Side-chain choices in a minibinder for LapB

A phenylalanine on a strand, surrounded by aliphatic side chains from nearby helices and loops, marks the binding site on LapB, a membrane protein of Mannheimia haemolytica. All structures here were modelled, so read every effect on binding as a prediction rather than a measurement.

Target sequence: MKNLYKWPAAQSLYPNQGKKSYAGKRFRYRLRSWLHHSKIKQFEQFVTQNPQLIPLLNARPNYSYPVAHRFLDKRFSAKQRLQKITDNLLFLPQKLAHLPPLWEQAVNFGEIIADFELWLNINEHQPMEGFWALELRHRPTNQLVYLLTFGKLDEALLIAVIQGPNFEGSKELVKQLTKSCHGLRPAYLMVETMKALTAVLGYQSLLGIPQKYQNKSAGCKVSAM

Starting binder: MWDLREFVLFINAQLAALLLGLAIESGKDSDEEIQDMRDRVEWLTKMYKIAKAEQEAKLAAEQ

Computed backbone of the complex, before any changes:
Amino acid sequence: MKNLYKWPAAQSLYPNQGKKSYAGKRFRYRLRSWLHHSKIKQFEQFVTQNPQLIPLLNARPNYSYPVAHRFLDKRFSAKQRLQKITDNLLFLPQKLAHLPPLWEQAVNFGEIIADFELWLNINEHQPMEGFWALELRHRPTNQLVYLLTFGKLDEALLIAVIQGPNFEGSKELVKQLTKSCHGLRPAYLMVETMKALTAVLGYQSLLGIPQKYQNKSAGCKVSAM
Amino acid sequence: MWDLREFVLFINAQLAALLLGLAIESGKDSDEEIQDMRDRVEWLTKMYKIAKAEQEAKLAAEQ
Repeated sequence: MKNLYKWPAAQSLYPNQGKKSYAGKRFRYRLRSWLHHSKIKQFEQFVTQNPQLIPLLNARPNYSYPVAHRFLDKRFSAKQRLQKITDNLLFLPQKLAHLPPLWEQAVNFGEIIADFELWLNINEHQPMEGFWALELRHRPTNQLVYLLTFGKLDEALLIAVIQGPNFEGSKELVKQLTKSCHGLRPAYLMVETMKALTAVLGYQSLLGIPQKYQNKSAGCKVSAM
Repeated sequence: MWDLREFVLFINAQLAALLLGLAIESGKDSDEEIQDMRDRVEWLTKMYKIAKAEQEAKLAAEQ
């Protein structure tokens, strides 16, 4: 917690893995880092002033990259993006300050439906889609079945992505889950869960970004909201 | 400031109430199954209110 934060080296995000070379990705990362040097310096100062974030950002170097790329809404200017990123890194840890940090211990809400646990966790996927996530996990297999990533815009919470499963056997689990939800599709269960989370955290509004303005990393993941 | 119990109980109570409402609308469950779900919603709501009151009393005593 007392170490200074440093902007990640390109090798931290894009090391060579076996025969696969990431030289092109490292070059683009270095170029974007050079172009956004001023915002990166401001981000480093922000993290220094908020040292509780250092373990998260060191363990997940990709969480920093949106400073130089995209975060939530591709229409943000670099200045707006930095402001949104820093606000998004702080709002949930501040609300949960009396609990262990989410990057040390995710919150387990238990089996909200037989065989399916609800969790509040860091977003372990594309951080440009928000840093926080609701996860619905199949307890017997410990598989992630549904993911909802979220962030904050001004005084509202924002659903960024809702993603269903794509692993072998997942269709059967989704059918089981839908039956247990009395016909409610699991994506809508995740929305209702997010509405409850929004309320308990003390926020009055919950938004969803229209598909055309979302980052395109995961394809067509638009909520039917 | 709420505590972890309040947080967990609130979410569970809200989702249990949602599932009860969906079960009633579907009409596929027995009266006994619906009553069990209703009892769960009532229990979770009661436990939430107790947890909230205990936290409020704790914070007031710390002033």

The binder had 63 residues, so all higher residue numbers below belong to the target. Its first helix lay along the site, with F7, V8 and I11 against target F109, L15 against I112 and T193, and L22 and A23 against H182. Each trial mutated the best binder so far, called the parent.

Trial 1 made F7→D + D29→S. F7 sat among target L96, V107, F109, L120, L197, V200 and L201, while loop residue D29 grazed H182. The pair was predicted to destabilize the complex greatly. D7 kept only V200, and S29 still grazed H182. The likely cost was replacing a large hydrophobic ring with a charge in an oily pocket.

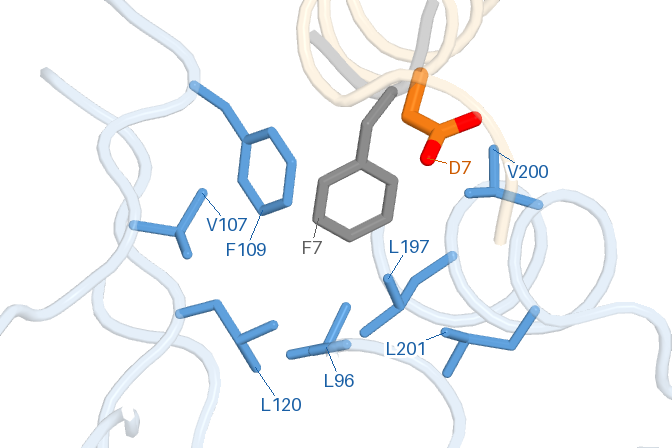
F7→D, with the old side chain gray, the new one orange and target residues, including L96, F109 and V200, blue. Each close-up shows one of several predicted models, with close polar atoms joined by dashes; the text follows the consensus of the predictions, so the two can differ.

Trial 2 combined W2→T + L4→V + F7→W + L19→I. Besides F7 in its pocket, W2 touched target K95, L96 and L201, L4 touched L99, and L19 touched I113 and C181. The set was expected to leave the complex about as stable, so the parent stayed. V4 and I19 kept their partners, and the T2 backbone hydrogen-bonded to H98. W7 lost F109 but covered the former partners of W2, perhaps compensating.

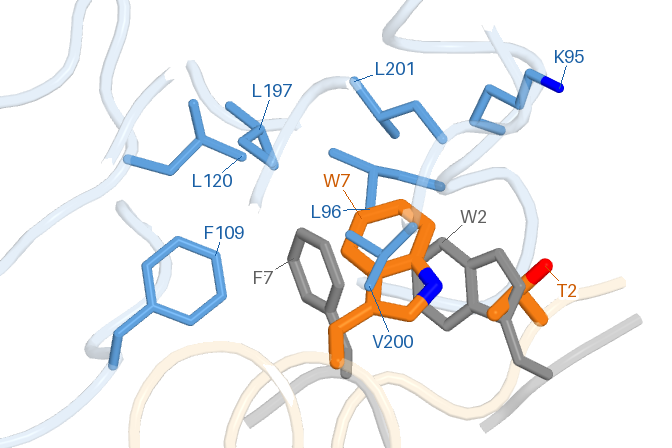
F7→W and W2→T near target K95, L96, F109 and L201.

Trial 3 made D3→S + F10→Y. D3, in the opening loop, had no lasting target contact, and helical F10 lay on A196, A199 and V200. The variant was predicted to bind tighter and became the parent. S3 stayed off the target, and Y10 touched A196 and V200. The contacts did not explain the gain or single out either mutation.

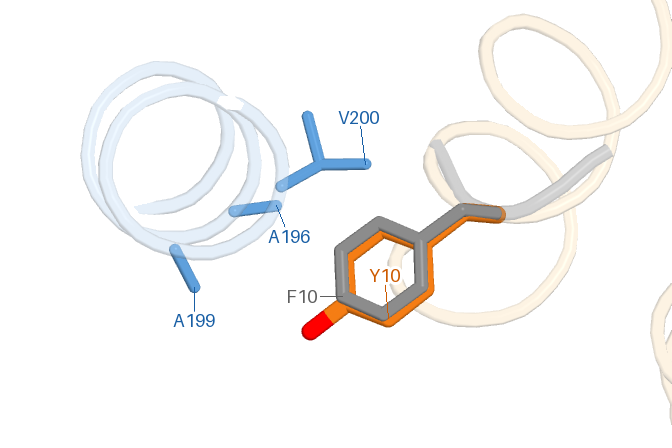
F10→Y beside target A196, A199 and V200.

Trial 4 made M1→G + L18→V. M1 rested on target H98, and mid-helix L18 on E192. Of the two designs, the better predicted binder was the parent. G1 only brushed H98, V18 touched E192 and A218, and neighbouring L19 lost C181. Shorter side chains may have loosened the packing in this particular parent.

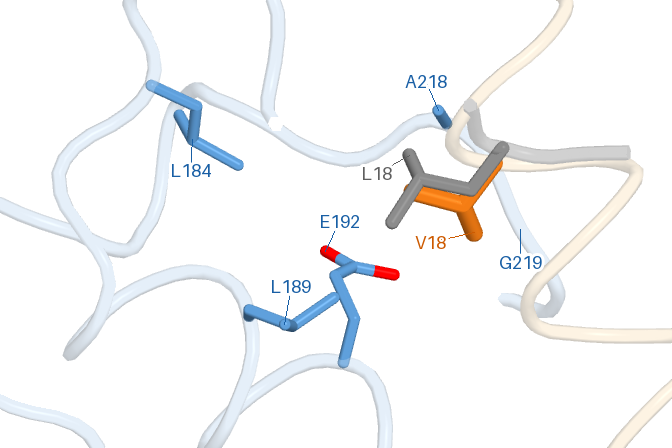
L18→V near target L184, L189, E192 and A218.

Trial 5 paired M1→G + N12→K. M1 touched target H98, and N12 hydrogen-bonded from the first helix to the backbone of F109. The computed outcome was a less stable complex. G1 had no lasting contact, and K12 skimmed F109, E111 and I112 without the hydrogen bond. Either loss could have contributed.

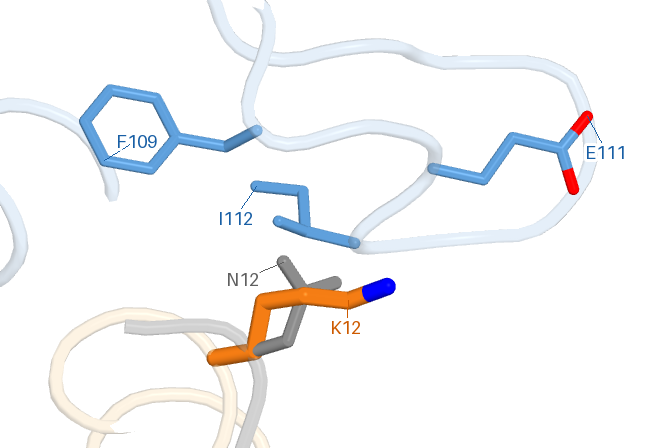
N12→K beside target F109, E111 and I112.

Trial 6 made N12→K + L18→V, replacing the residues that met the target's F109 backbone and E192. This was expected to weaken the complex. K12 again lacked the hydrogen bond, V18 touched E192 and A218, and L19 lost C181. New contacts from binder A13 to V222 and M225 apparently did not make up the difference.

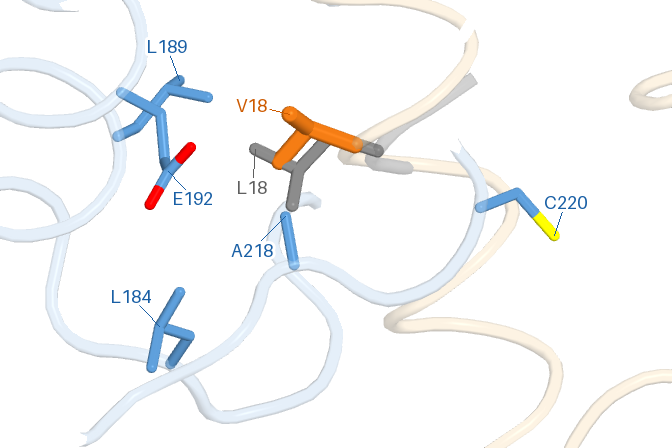
L18→V with target L184, E192, A218 and C220.

Trial 7 made L15→I + L22→R in the first helix. L15 lay against target I112 and T193, and L22 against H182 and L184. Variant and parent were predicted to bind about equally, and the parent was kept. I15 retained I112 and R22 retained L184. Binder D29 and M37 engaged H182, possibly offsetting the lost packing.

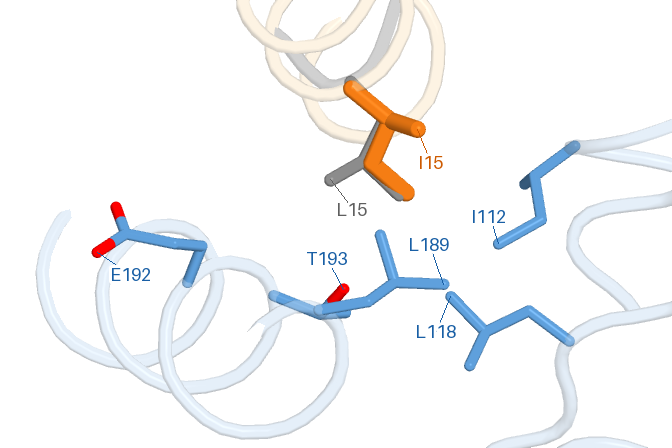
L15→I among target I112, L189, E192 and T193.

Trial 8 made M1→T + Y10→T. M1 touched target H98, and Y10 covered A196 and V200. Neither variant nor parent emerged as the better predicted binder. T1 still met H98, T10 kept V200, and binder I11 also reached V200. An aromatic ring at position 10 therefore seemed dispensable here.

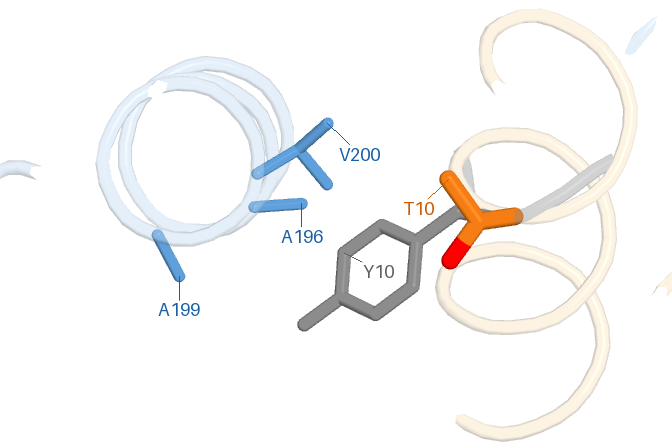
Y10→T facing target A196, A199 and V200.

Trial 9 paired M1→G + L15→I, where M1 touched target H98 and L15 touched I112 and T193. The modelled stability of the complex was essentially unchanged, leaving the trial 3 design as parent. G1 let go of H98, while I15 kept both partners. This suggested that the methionine contact mattered little.

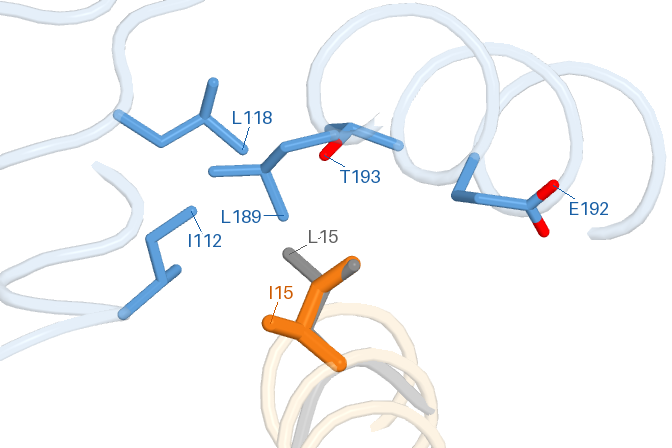
L15→I near target I112, L118 and T193.

Trial 10 made F7→I + V8→T. F7 occupied the hydrophobic pocket around target F109 and V200, and V8 leaned on F109. The pair was expected to strengthen the complex and was carried forward. I7 touched just F109 and V200, T8 kept F109, and binder W2 shifted onto V200. A smaller hydrophobic side chain may have seated the helix more comfortably, though the two mutations were not separated. A longer list of contacts need not mean a better fit.

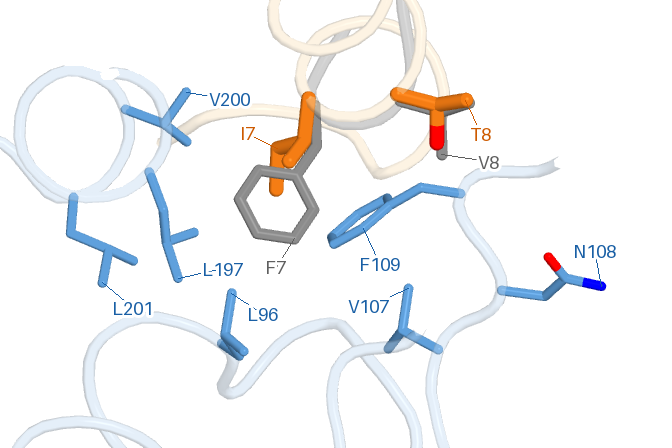
F7→I and V8→T among target L96, V107, F109 and V200.

Trial 11 made N12→K + D29→Q. N12 hydrogen-bonded to the target's F109 backbone, and D29 lay at the edge of H182. The variant was predicted to bind much like the parent and was not adopted. This time K12 preserved the hydrogen bond and touched G110, while Q29 rested on H182. Lysine could apparently stand in for asparagine in this setting.

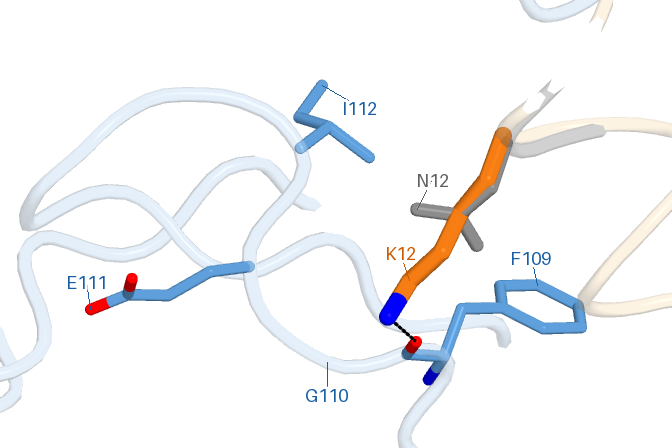
N12→K beside target F109, G110, E111 and I112.

Trial 12 combined W2→P + N12→K + L15→I + L22→V. W2 touched target V200 and hydrogen-bonded through its backbone to H98, and N12 bonded to the F109 backbone. L15 met I112, E192 and T193, and L22 met H182 and L184. The better predicted binder, by a slight margin, was the variant, which became the parent. P2 kept the backbone bond, V22 kept its partners, and K12 made only glancing contacts. I15 traded I112 for L189, while binder I11 gained L118 and A196 and L4 gained F109. Closer seating of the helix may have outweighed the lost bond at position 12, but no single mutation could be credited.

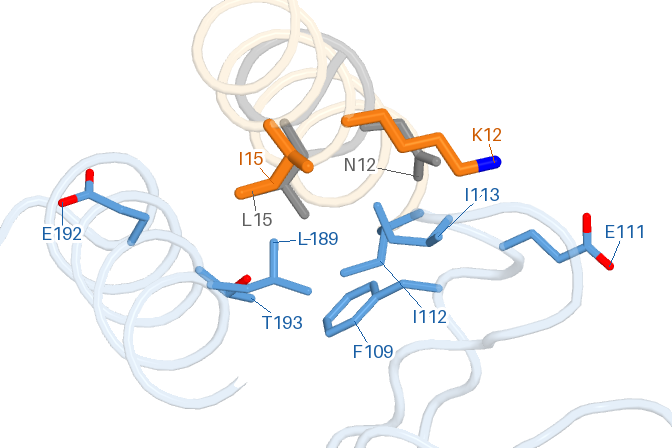
L15→I and N12→K near target F109, I112, L189 and T193.

Trial 13 applied M1→G + L18→V to this parent, in which M1 touched target K95 and H98, and L18 touched L184 and E192. The complex was computed to be about as stable, and the parent stayed. G1 only skimmed its former partners, and V18 kept E192. The same pair had been unfavourable in trial 4, so its effect seemed to depend on the surrounding sequence.

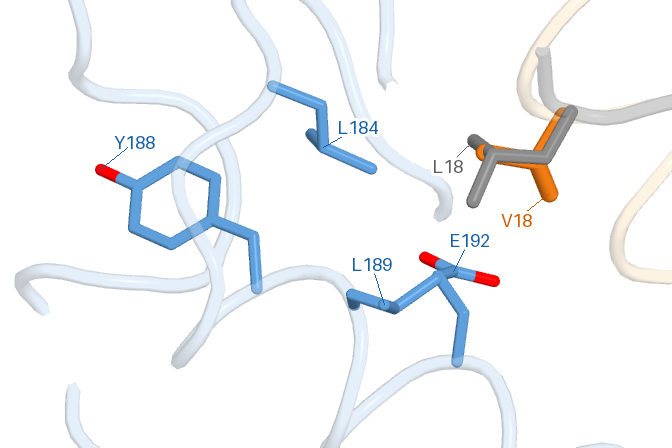
L18→V among target L184, Y188, L189 and E192.

Trial 14 made L4→I + Y10→I + Q14→V + I15→S along the first helix. L4 touched target L99 and F109, Y10 covered A196, A199 and V200, Q14 met A196, and I15 lay against L189, E192 and T193. The set was expected to weaken the complex greatly. I4, I10 and V14 all still packed against the target, but S15 hardly reached it, and binder I11 lost A196 and L197. A small polar residue at position 15 probably left hydrophobic surface uncovered, although the added beta-branched residues may also have strained the helix.

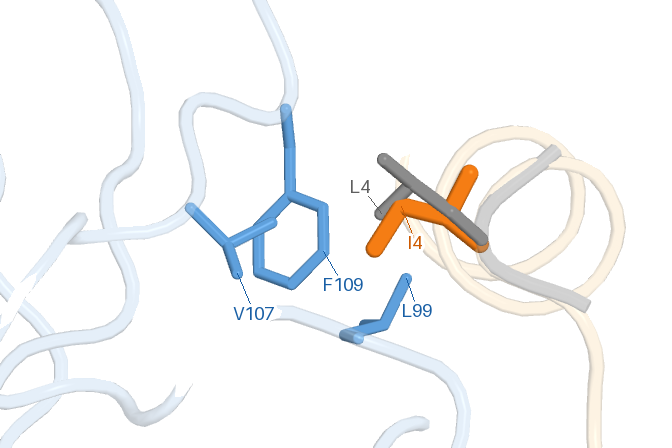
L4→I beside target L99, V107 and F109.

Trial 15 combined I24→E + D29→L + W43→Y + E56→D. D29 hydrogen-bonded to target H182, whereas I24 in the first helix and W43 and E56 in the second had no lasting target contact. Predicted binding was about level with the parent, which was retained. L29 lay against H182, perhaps replacing the bond with packing, and the other three stayed off the interface.

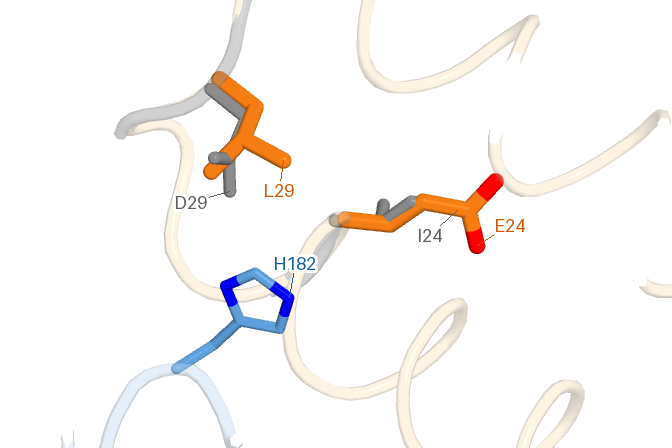
D29→L and I24→E with target H182.

Trial 16 made I7→F + I11→V. I7 touched target F109 and V200, and I11 sat among F109, L118, A196 and L197. Of the two designs, the parent was by far the better predicted binder. F7 regained its broad pocket contacts, but V11 lost L118 and L197, and binder I15 lost L189 and E192. The ring may have shifted the helix while the shorter valine left a gap, though their separate costs were unknown.

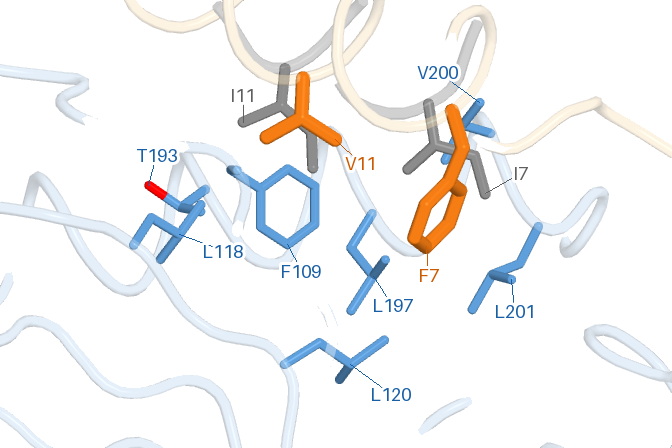
I7→F and I11→V among target F109, L118, L197 and V200.

The best design overall came from trial 12 and carried W2→P + D3→S + F7→I + V8→T + F10→Y + N12→K + L15→I + L22→V. It was predicted to bind far better than the start, with a confidently modelled interface.

Final binder: MPSLREITLYIKAQIAALLLGVAIESGKDSDEEIQDMRDRVEWLTKMYKIAKAEQEAKLAAEQ

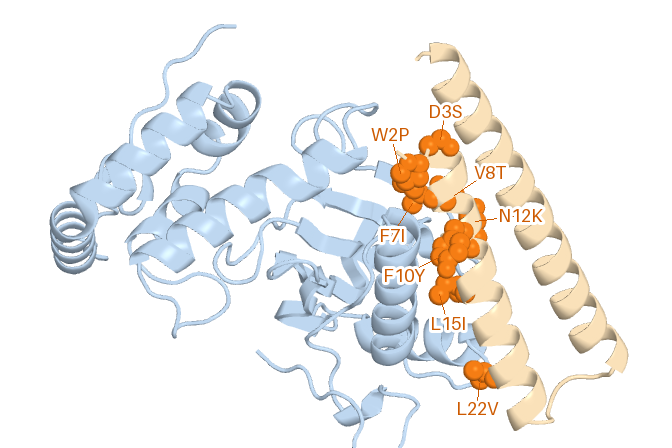
The whole final complex, with the target pale blue, the binder pale orange and side chains that differ from the start as orange spheres.

For this target, the predictions favoured a helix with a continuous, mostly aliphatic face. At its centre were isoleucines at binder positions 7 and 11, against target F109 and the helix bearing L197 and V200, and isoleucine or leucine at 15, against T193. Binder L4, T8 and Y10 flanked this core, and L18, L19, V22 and A23 extended it toward target C181, H182 and L184.

Binder positions 1, 2, 10 and 29 accepted varied side chains, while lysine at 12 and valine at 18 were tolerated only in some backgrounds. The changes to avoid, each seen only alongside other mutations, were those in the largest predicted losses: a charge at 7, a small polar residue at 15, and a shortened side chain at 11 paired with an aromatic ring at 7.